Scientist: I have two sequences. The target is the S1-like domain-containing protein from Alcanivorax, possibly only one domain of it: MIKSLTLFVLLLCTLNARAQDCQLAIHHSAIAASHRFQLEVSCTGTYNTLTYLLRASRSRHGTTLINSESGKLHIQGDSKKTGDVEIDLLPGDEVLVEARILQACEVLGDTSLRYTHESSPAKTEEDVQ
The binder is an 87-residue minibinder, our first working design: DEEEIEEEVQEIFNENFDPDKINIQFDEDEIIANITFKVEDKEEKREIKKRMKELVKEYSGAKLRIDIYIYEDDDYLKFKFIIFYKN
Where do they meet?

Colleague: On the target's strands. The binder's first strand runs alongside target residues Ile66 to Lys72, with backbone hydrogen bonds from Asp20, Ile22, Ile24 and Phe26 to Lys72, Ser70, Ser68 and Ile66. Its first helix lies over the same region: Glu6 and Glu7 form salt bridges with the target's Arg55, while Glu2 and Glu3 pack against Ile66. In the loop between them, Asp18 pairs with Lys72. None of this is measured: a structure prediction model supplies both the structures and the inferred effect of each replacement.

Scientist: The first mutant carries Asn14 to Leu and Ile22 to Lys. Asn14 grazes the target's Ser70, and Ile22 bonds to Ser70 through its backbone. Is predicted binding lost with this pair?

Colleague: Yes, it is expected to decline, so the working design stays. Lys22 keeps the backbone bond, but Leu14 finds no steady partner, and Glu2, Glu3 and Glu6 lose packing on the target's Ile66 and Ser68. Putting a charge where a greasy side chain sat may be part of the cost, though the pair can't be separated.

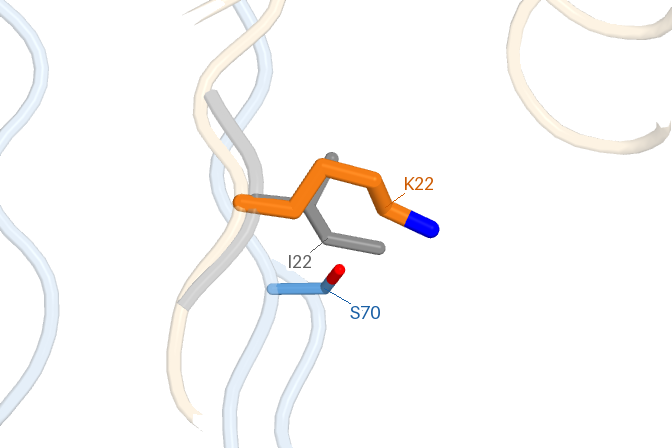
Close-up of Ile22 to Lys beside the target's Ser70, with the old side chain gray, the new one orange and the target blue. Throughout, dashed lines are the polar contacts of just the one model drawn; the text goes by what most predictions agree on, which may be fewer bonds.

Scientist: Next, Asp20 to Trp with Lys21 to Ser. Asp20 makes a salt bridge and backbone bonds with the target's Lys72, and Lys21 packs against Glu69. If the binder carried both, would its predicted binding get stronger?

Colleague: No, it would weaken instead, and the mutant is dropped. Trp20 keeps the backbone bonds and lies against Lys72, but the salt bridge is gone. Ser21 only grazes Tyr52, Ser70 and Gly71. Losing a negative charge opposite a lysine is a plausible reason.

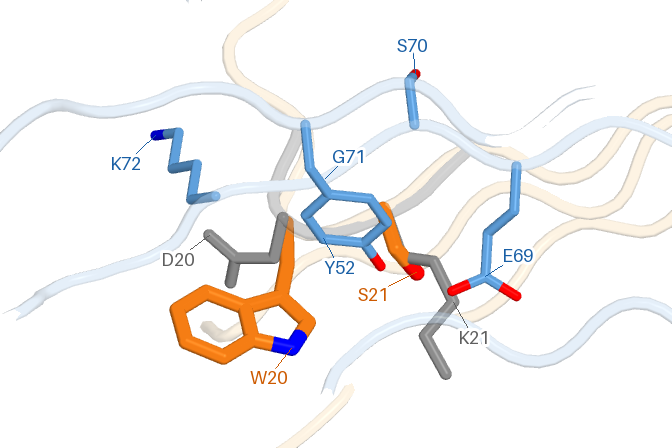
Close-up of Asp20 to Trp and Lys21 to Ser, with the target's Tyr52, Glu69, Ser70, Gly71 and Lys72.

Scientist: Now the loop: Asp18 to Tyr and Pro19 to Leu. Asp18 has its salt bridge with the target's Lys72, which Pro19 just touches. What is the impact on predicted binding strength?

Colleague: It decreases, by a large margin, and we keep the working design. Tyr18 has no steady contact, although the backbone of Leu19 now bonds to Lys72. The whole pose shifts, bringing Gln10 and Phe13 new packing while Glu3 loses its hold on Arg55 and Ile66. Tyrosine can't replace aspartate's charge, which may matter here.

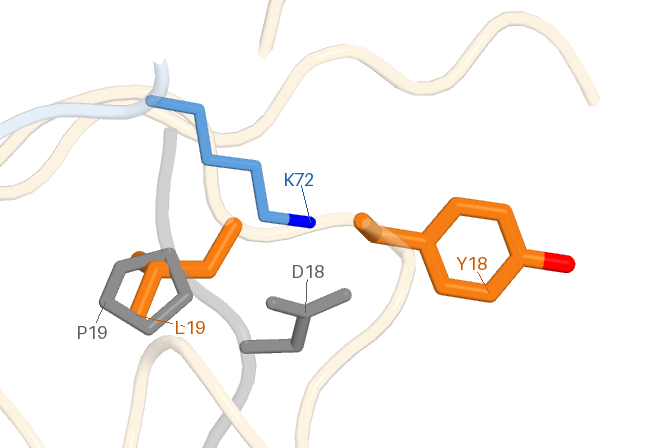
Close-up of Asp18 to Tyr and Pro19 to Leu, with the target's Lys72.

Scientist: Then Glu3 to Asp and Ile24 to Val. Glu3 packs on the target's Arg55 and Ile66; Ile24 pairs with Ser68 through its backbone. Affinity-enhancing, affinity-reducing or affinity-neutral?

Colleague: Affinity-neutral, by prediction, so the working design is unchanged. Asp3 is shorter and only skims Ser57, Thr64 and Ile66, while Val24 keeps its backbone pairing. Glu7 loses its bridge to Arg55, but Asn14 gains a hydrogen bond to Ser70. Both replacements preserve the character of the side chain, acidic or greasy, which may be why little changes.

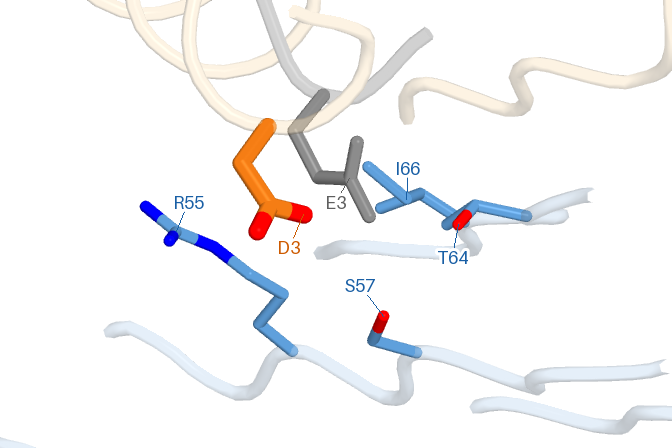
Close-up of Glu3 to Asp, with the target's Arg55, Ser57, Thr64 and Ile66.

Scientist: Back to the strand, with Lys21 to Leu and Ile22 to Leu. Lys21 packs on the target's Glu69, and Ile22 bonds to Ser70 through its backbone. Is predicted binding lost?

Colleague: No, it's gained, and this mutant becomes the working design. Leu21 still packs on Glu69 and Leu22 keeps the backbone bond. Elsewhere, Gln10 reaches Leu53 and Asn14 bonds to Ser70, while Glu2, Glu6 and Gln10 each give something up. The contacts don't really explain the gain, especially as lysine looks the more natural partner for a glutamate.

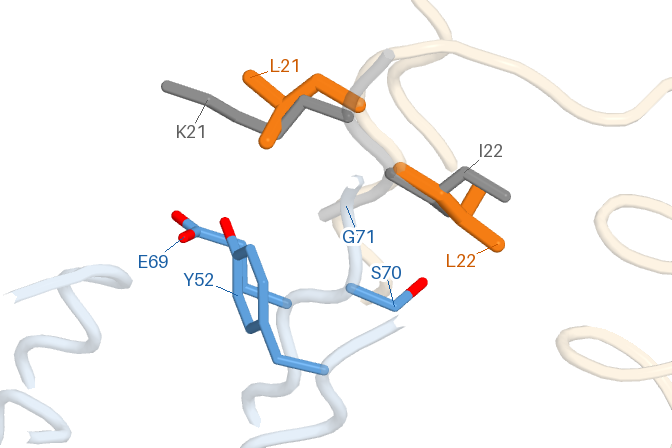
Close-up of Lys21 to Leu and Ile22 to Leu, with the target's Tyr52, Glu69, Ser70 and Gly71.

Scientist: On that new background, Pro19 to Val and Phe26 to His. Pro19 grazes the target's Lys72; Phe26 packs on Ile66 and pairs with its backbone. Would predicted binding get stronger?

Colleague: No, it would weaken, and the mutant is set aside. Val19 touches Lys72 much as proline did. His26 keeps the backbone pairing but loses the packing on Ile66, perhaps because it is more polar than phenylalanine. Glu7 also loses its bridge to Arg100, and Glu3 ends up near the target's Glu98, a like charge.

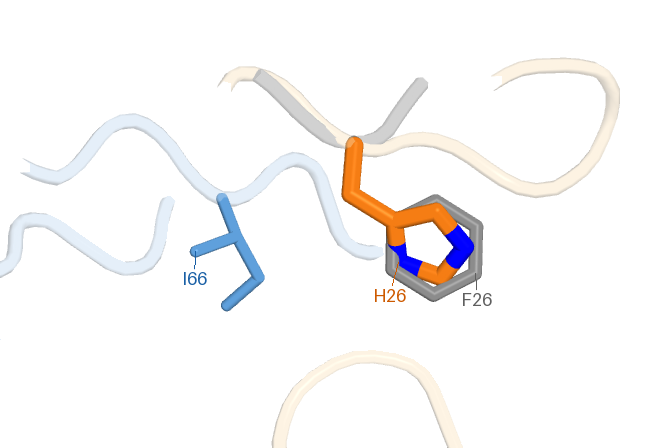
Close-up of Phe26 to His, with the target's Ile66.

Scientist: What is the impact of Glu2 to Lys with Leu22 to Trp? Glu2 packs on the target's Thr64, and Leu22 holds Ser70 through its backbone.

Colleague: Predicted binding strength decreases sharply; the working design stands. Lys2 gains a hydrogen bond to the backbone of Thr64, and Trp22 keeps its pairing and packs on Ser70. Yet Glu3 lets go of Arg55 and Glu7 of Arg100. One possible reason is that a positive charge suits a helix facing target arginines poorly, but tryptophan's bulk could equally be to blame.

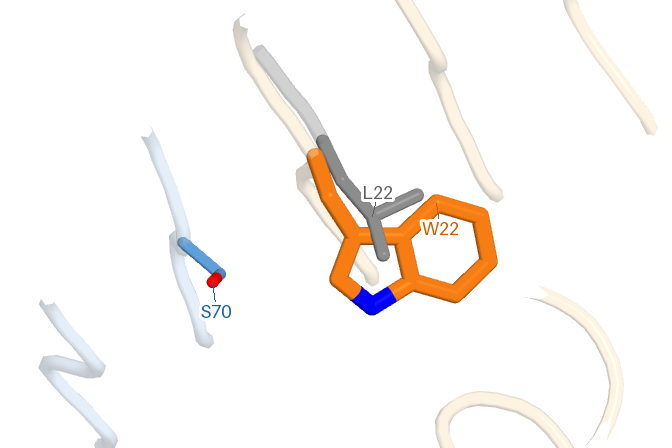
Close-up of Leu22 to Trp, with the target's Ser70.

Scientist: Two tryptophans next: Asp20 to Trp and Phe26 to Trp. In the working design Asp20 just skims the target's Ser70, Gly71 and Lys72, and Phe26 packs on and pairs with Ile66. How would you categorise them?

Colleague: Affinity-reducing, and strongly so in the prediction, so they aren't kept. Trp20 packs on Lys72, Trp26 retains both contacts with Ile66, and Gln10 even gains hydrogen bonds to Ser68 and Ser70. Only Glu3's backbone bond to Arg55 disappears. These contacts don't account for so large a fall.

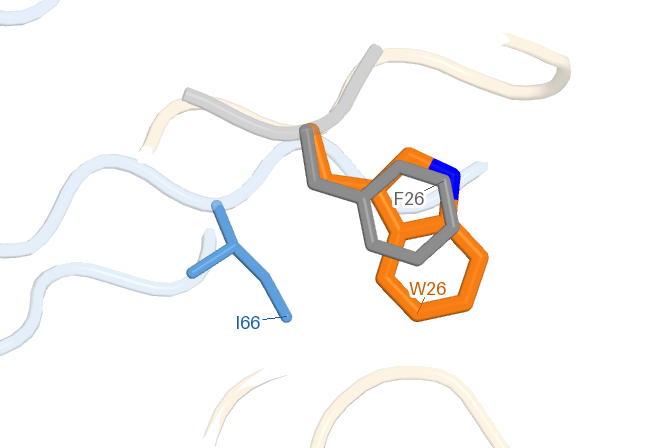
Close-up of Phe26 to Trp, with the target's Ile66.

Scientist: Leu21 to Val with Glu28 to Pro, then. Leu21 packs on the target's Glu69, and Glu28 grazes Thr64. Is predicted binding lost?

Colleague: Yes, it declines, and the working design remains. Val21 still packs on Glu69, and Pro28 skims Thr63 and Thr64. The losses are elsewhere: Glu7's bridge to Arg100 and Asp27's packing on Leu65. Valine's smaller side chain may fill the spot less well, but the proline is an equal suspect.

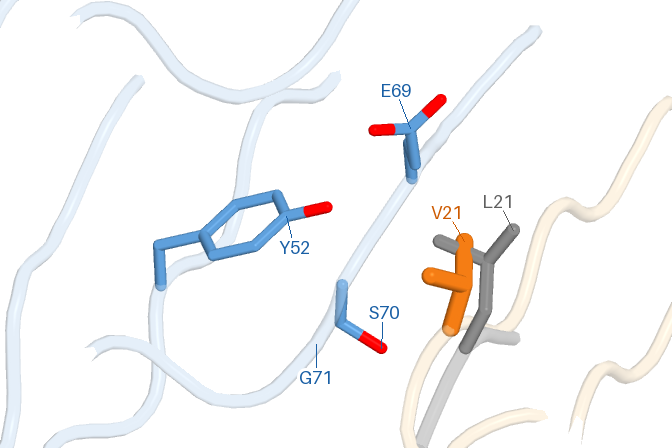
Close-up of Leu21 to Val, with the target's Tyr52, Glu69, Ser70 and Gly71.

Scientist: If the binder carried Glu7 to Gln and Pro19 to Asn, would predicted binding get stronger? Glu7 bridges both Arg55 and Arg100 of the target, and Pro19 brushes Lys72.

Colleague: No, it would weaken, so neither is carried forward. Gln7 merely grazes Arg55, and Asn19 touches Lys72 as before. Glu3 loses its contacts with Arg55, though Gln10 picks up hydrogen bonds to Ser68 and Ser70. Glutamine has no charge to offer the two arginines, a likely factor.

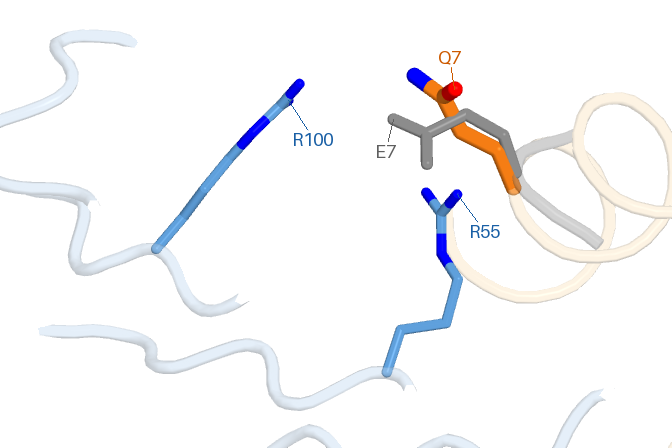
Close-up of Glu7 to Gln, with the target's Arg55 and Arg100.

Scientist: What about Glu2 to Ser with Glu6 to Asp? Glu2 packs on the target's Thr64; Glu6 bridges Arg55, packs on Ile66 and bonds to Ser68.

Colleague: Predicted binding strength is essentially unaffected, and the working design stays. Ser2 packs on Thr64 and Ile66. Asp6 keeps the bridge, the packing and the hydrogen bond, presumably because it has the same charge as glutamate.

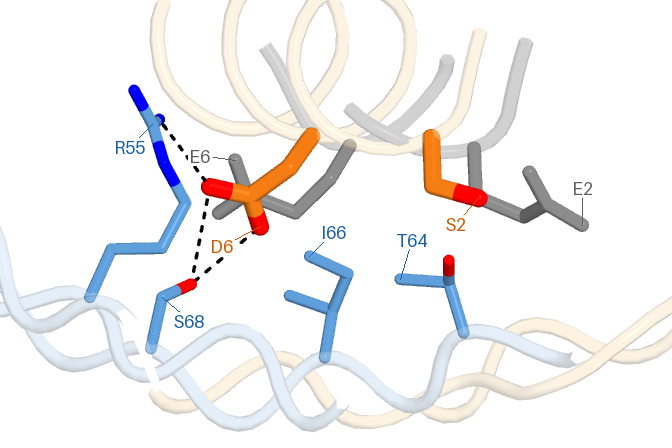
Close-up of Glu2 to Ser and Glu6 to Asp, with the target's Arg55, Thr64, Ile66 and Ser68.

Scientist: Same helix position, now Glu6 to Ile, with Phe26 to Met. Glu6 has those contacts with the target's Arg55, Ile66 and Ser68, and Phe26 packs on and pairs with Ile66. Enhancing, reducing or neutral?

Colleague: Affinity-reducing, by prediction; the mutant is discarded. Ile6 packs on Ile66 but has nothing polar to offer Arg55 or Ser68, a reasonable partial explanation. Met26 keeps only the backbone pairing. Glu3 and Glu7 also lose contacts, with Glu7 releasing Arg100.

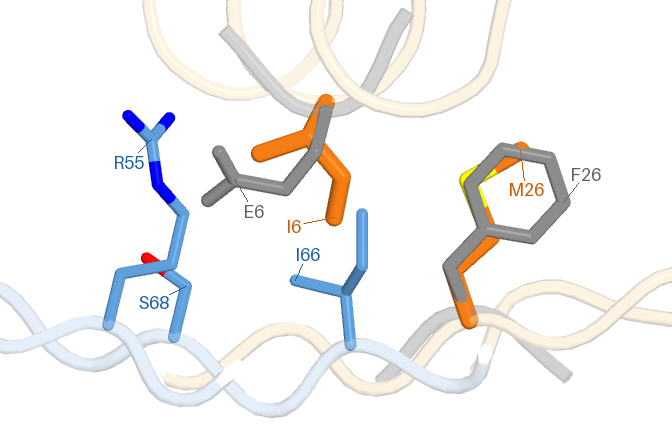
Close-up of Glu6 to Ile and Phe26 to Met, with the target's Arg55, Ile66 and Ser68.

Scientist: And cutting both back to alanine, Glu6 to Ala and Leu21 to Ala? Glu6 still holds the target's Arg55, Ile66 and Ser68, and Leu21 packs on Glu69. Is predicted binding lost?

Colleague: Yes, and heavily, so the working design holds. Ala6 retains only packing on Ile66, and Ala21 just grazes Ser70 and Gly71. Glu3 loses Arg55 and Glu7 loses Arg100. Alanine is probably too small to replace either side chain, but the shares can't be divided.

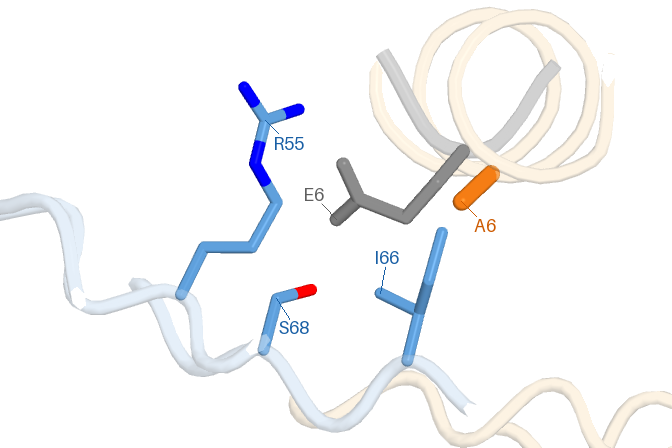
Close-up of Glu6 to Ala, with the target's Arg55, Ile66 and Ser68.

Scientist: Going larger instead, Glu2 to Ile and Leu21 to Tyr. Glu2 packs on the target's Thr64, Leu21 on Glu69. Would predicted binding get stronger?

Colleague: No, it would stay about the same, and the working design is retained. Ile2 packs on Thr64 and Ile66. Tyr21 packs on Glu69 and adds a hydrogen bond to it, which its hydroxyl makes possible. Against that, Glu7 loses its bridge to Arg55.

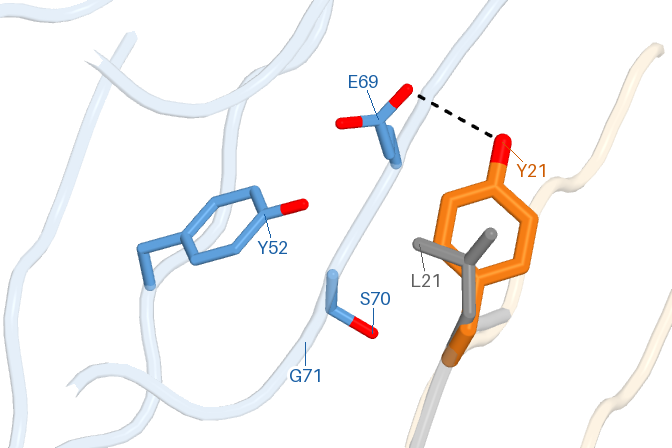
Close-up of Leu21 to Tyr, with the target's Tyr52, Glu69, Ser70 and Gly71.

Scientist: Leu21 to Val returns, this time with Gln25 to Ser. Leu21 packs on the target's Glu69; Gln25 skims Ile66 and Asn67. What is the impact on predicted binding strength?

Colleague: It decreases, and the mutant goes no further. Val21 again packs on Glu69, and Ser25 gains a hydrogen bond to Asn67. Asn23 swaps its own bond with Asn67 for one with Glu69, while Gln10 loses Leu53. Valine has now fallen short with two different partners, so its smaller size may be a handicap.

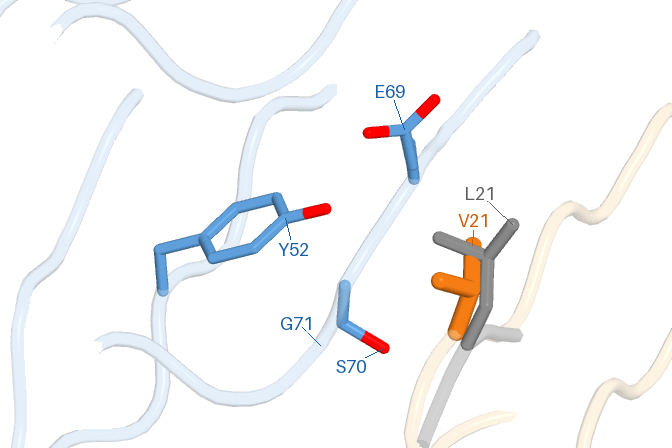
Close-up of Leu21 to Val, with the target's Tyr52, Glu69, Ser70 and Gly71.

Scientist: Glu7 to Gln also returns, with Leu21 to Ile. Glu7 bridges the target's Arg55 and Arg100, and Leu21 packs on Glu69. Your category?

Colleague: Affinity-reducing, as predicted, so the working design is unchanged. Gln7 again only grazes Arg55, Ile21 still packs on Glu69, and Gln10 loses Leu53. The missing charge at position 7 is the simplest reading, without clearing isoleucine.

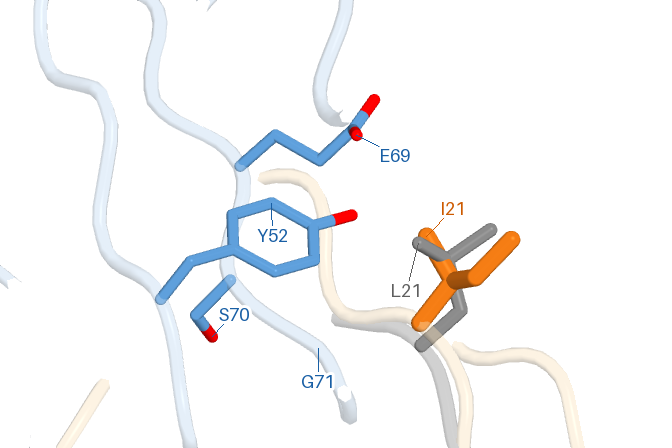
Close-up of Leu21 to Ile, with the target's Tyr52, Glu69, Ser70 and Gly71.

Scientist: Then Glu6 to His and Gln10 to Trp. Glu6 bridges the target's Arg55, packs on Ile66 and bonds to Ser68; Gln10 packs on Leu53. Is predicted binding lost?

Colleague: No, it's gained, and this mutant becomes the working design. His6 gives up the salt bridge but hydrogen-bonds to Arg55 and Ser68 and packs on both and on Ile66. Trp10 packs on Leu53, Ser70 and Leu102 and bonds to Ser70, while Asn14 loses its own bond there. Tryptophan's large aromatic surface probably helps, but histidine's share is unknown.

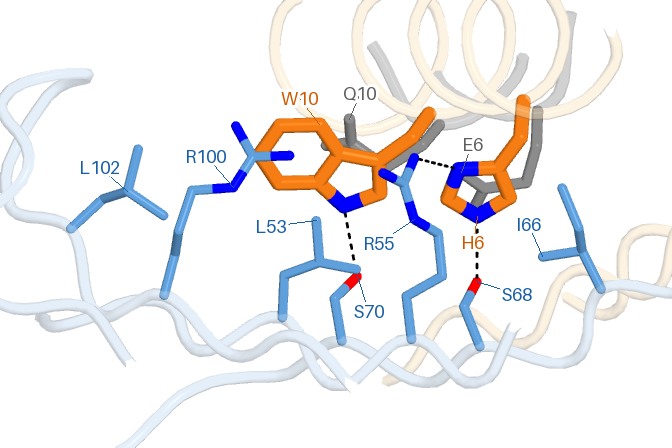
Close-up of Glu6 to His and Gln10 to Trp, with the target's Leu53, Arg55, Ile66, Ser68, Ser70, Arg100 and Leu102.

Scientist: Where does that leave us?

Colleague: With the overall best, predicted to be far better than the start. It carries His6, Trp10, Leu21 and Leu22: DEEEIHEEVWEIFNENFDPDLLNIQFDEDEIIANITFKVEDKEEKREIKKRMKELVKEYSGAKLRIDIYIYEDDDYLKFKFIIFYKN

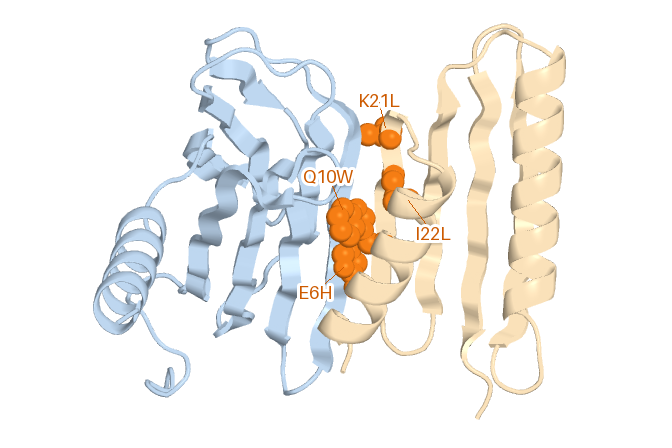
The whole final complex, target pale blue and binder pale orange, with the side chains that differ from the start as orange spheres.

Scientist: So what does this target want from a binder?

Colleague: The predictions favor a strand paired with the target's Ile66 to Lys72, but that pairing survives in many weaker mutants, so side chains must do the rest. Almost every replacement came with another, so these are leanings.

On the helix, position 7 favors glutamate, facing Arg55 and Arg100; glutamine accompanies a decline both times. Position 6 favors a polar side chain that reaches Arg55 and Ser68: aspartate holds and histidine joins a gain, while isoleucine and alanine go with losses. Position 10 favors tryptophan, over Leu53, Ser70 and Leu102. Positions 2 and 3 look more forgiving, though lysine at 2 appears in a large loss.

In the loop and strand, acids at 18 and 20 suit Lys72. Position 21 favors leucine, with tyrosine about level; valine, isoleucine, alanine and serine all sit in weaker mutants. Position 22 favors leucine over lysine or tryptophan, and 26 favors phenylalanine over histidine, methionine or tryptophan.

What to avoid, then, is removing acids that face the target's arginines and lysine, shrinking position 21, or assuming that a bigger aromatic always helps: tryptophan accompanies a gain at 10, but losses at 20, 22 and 26.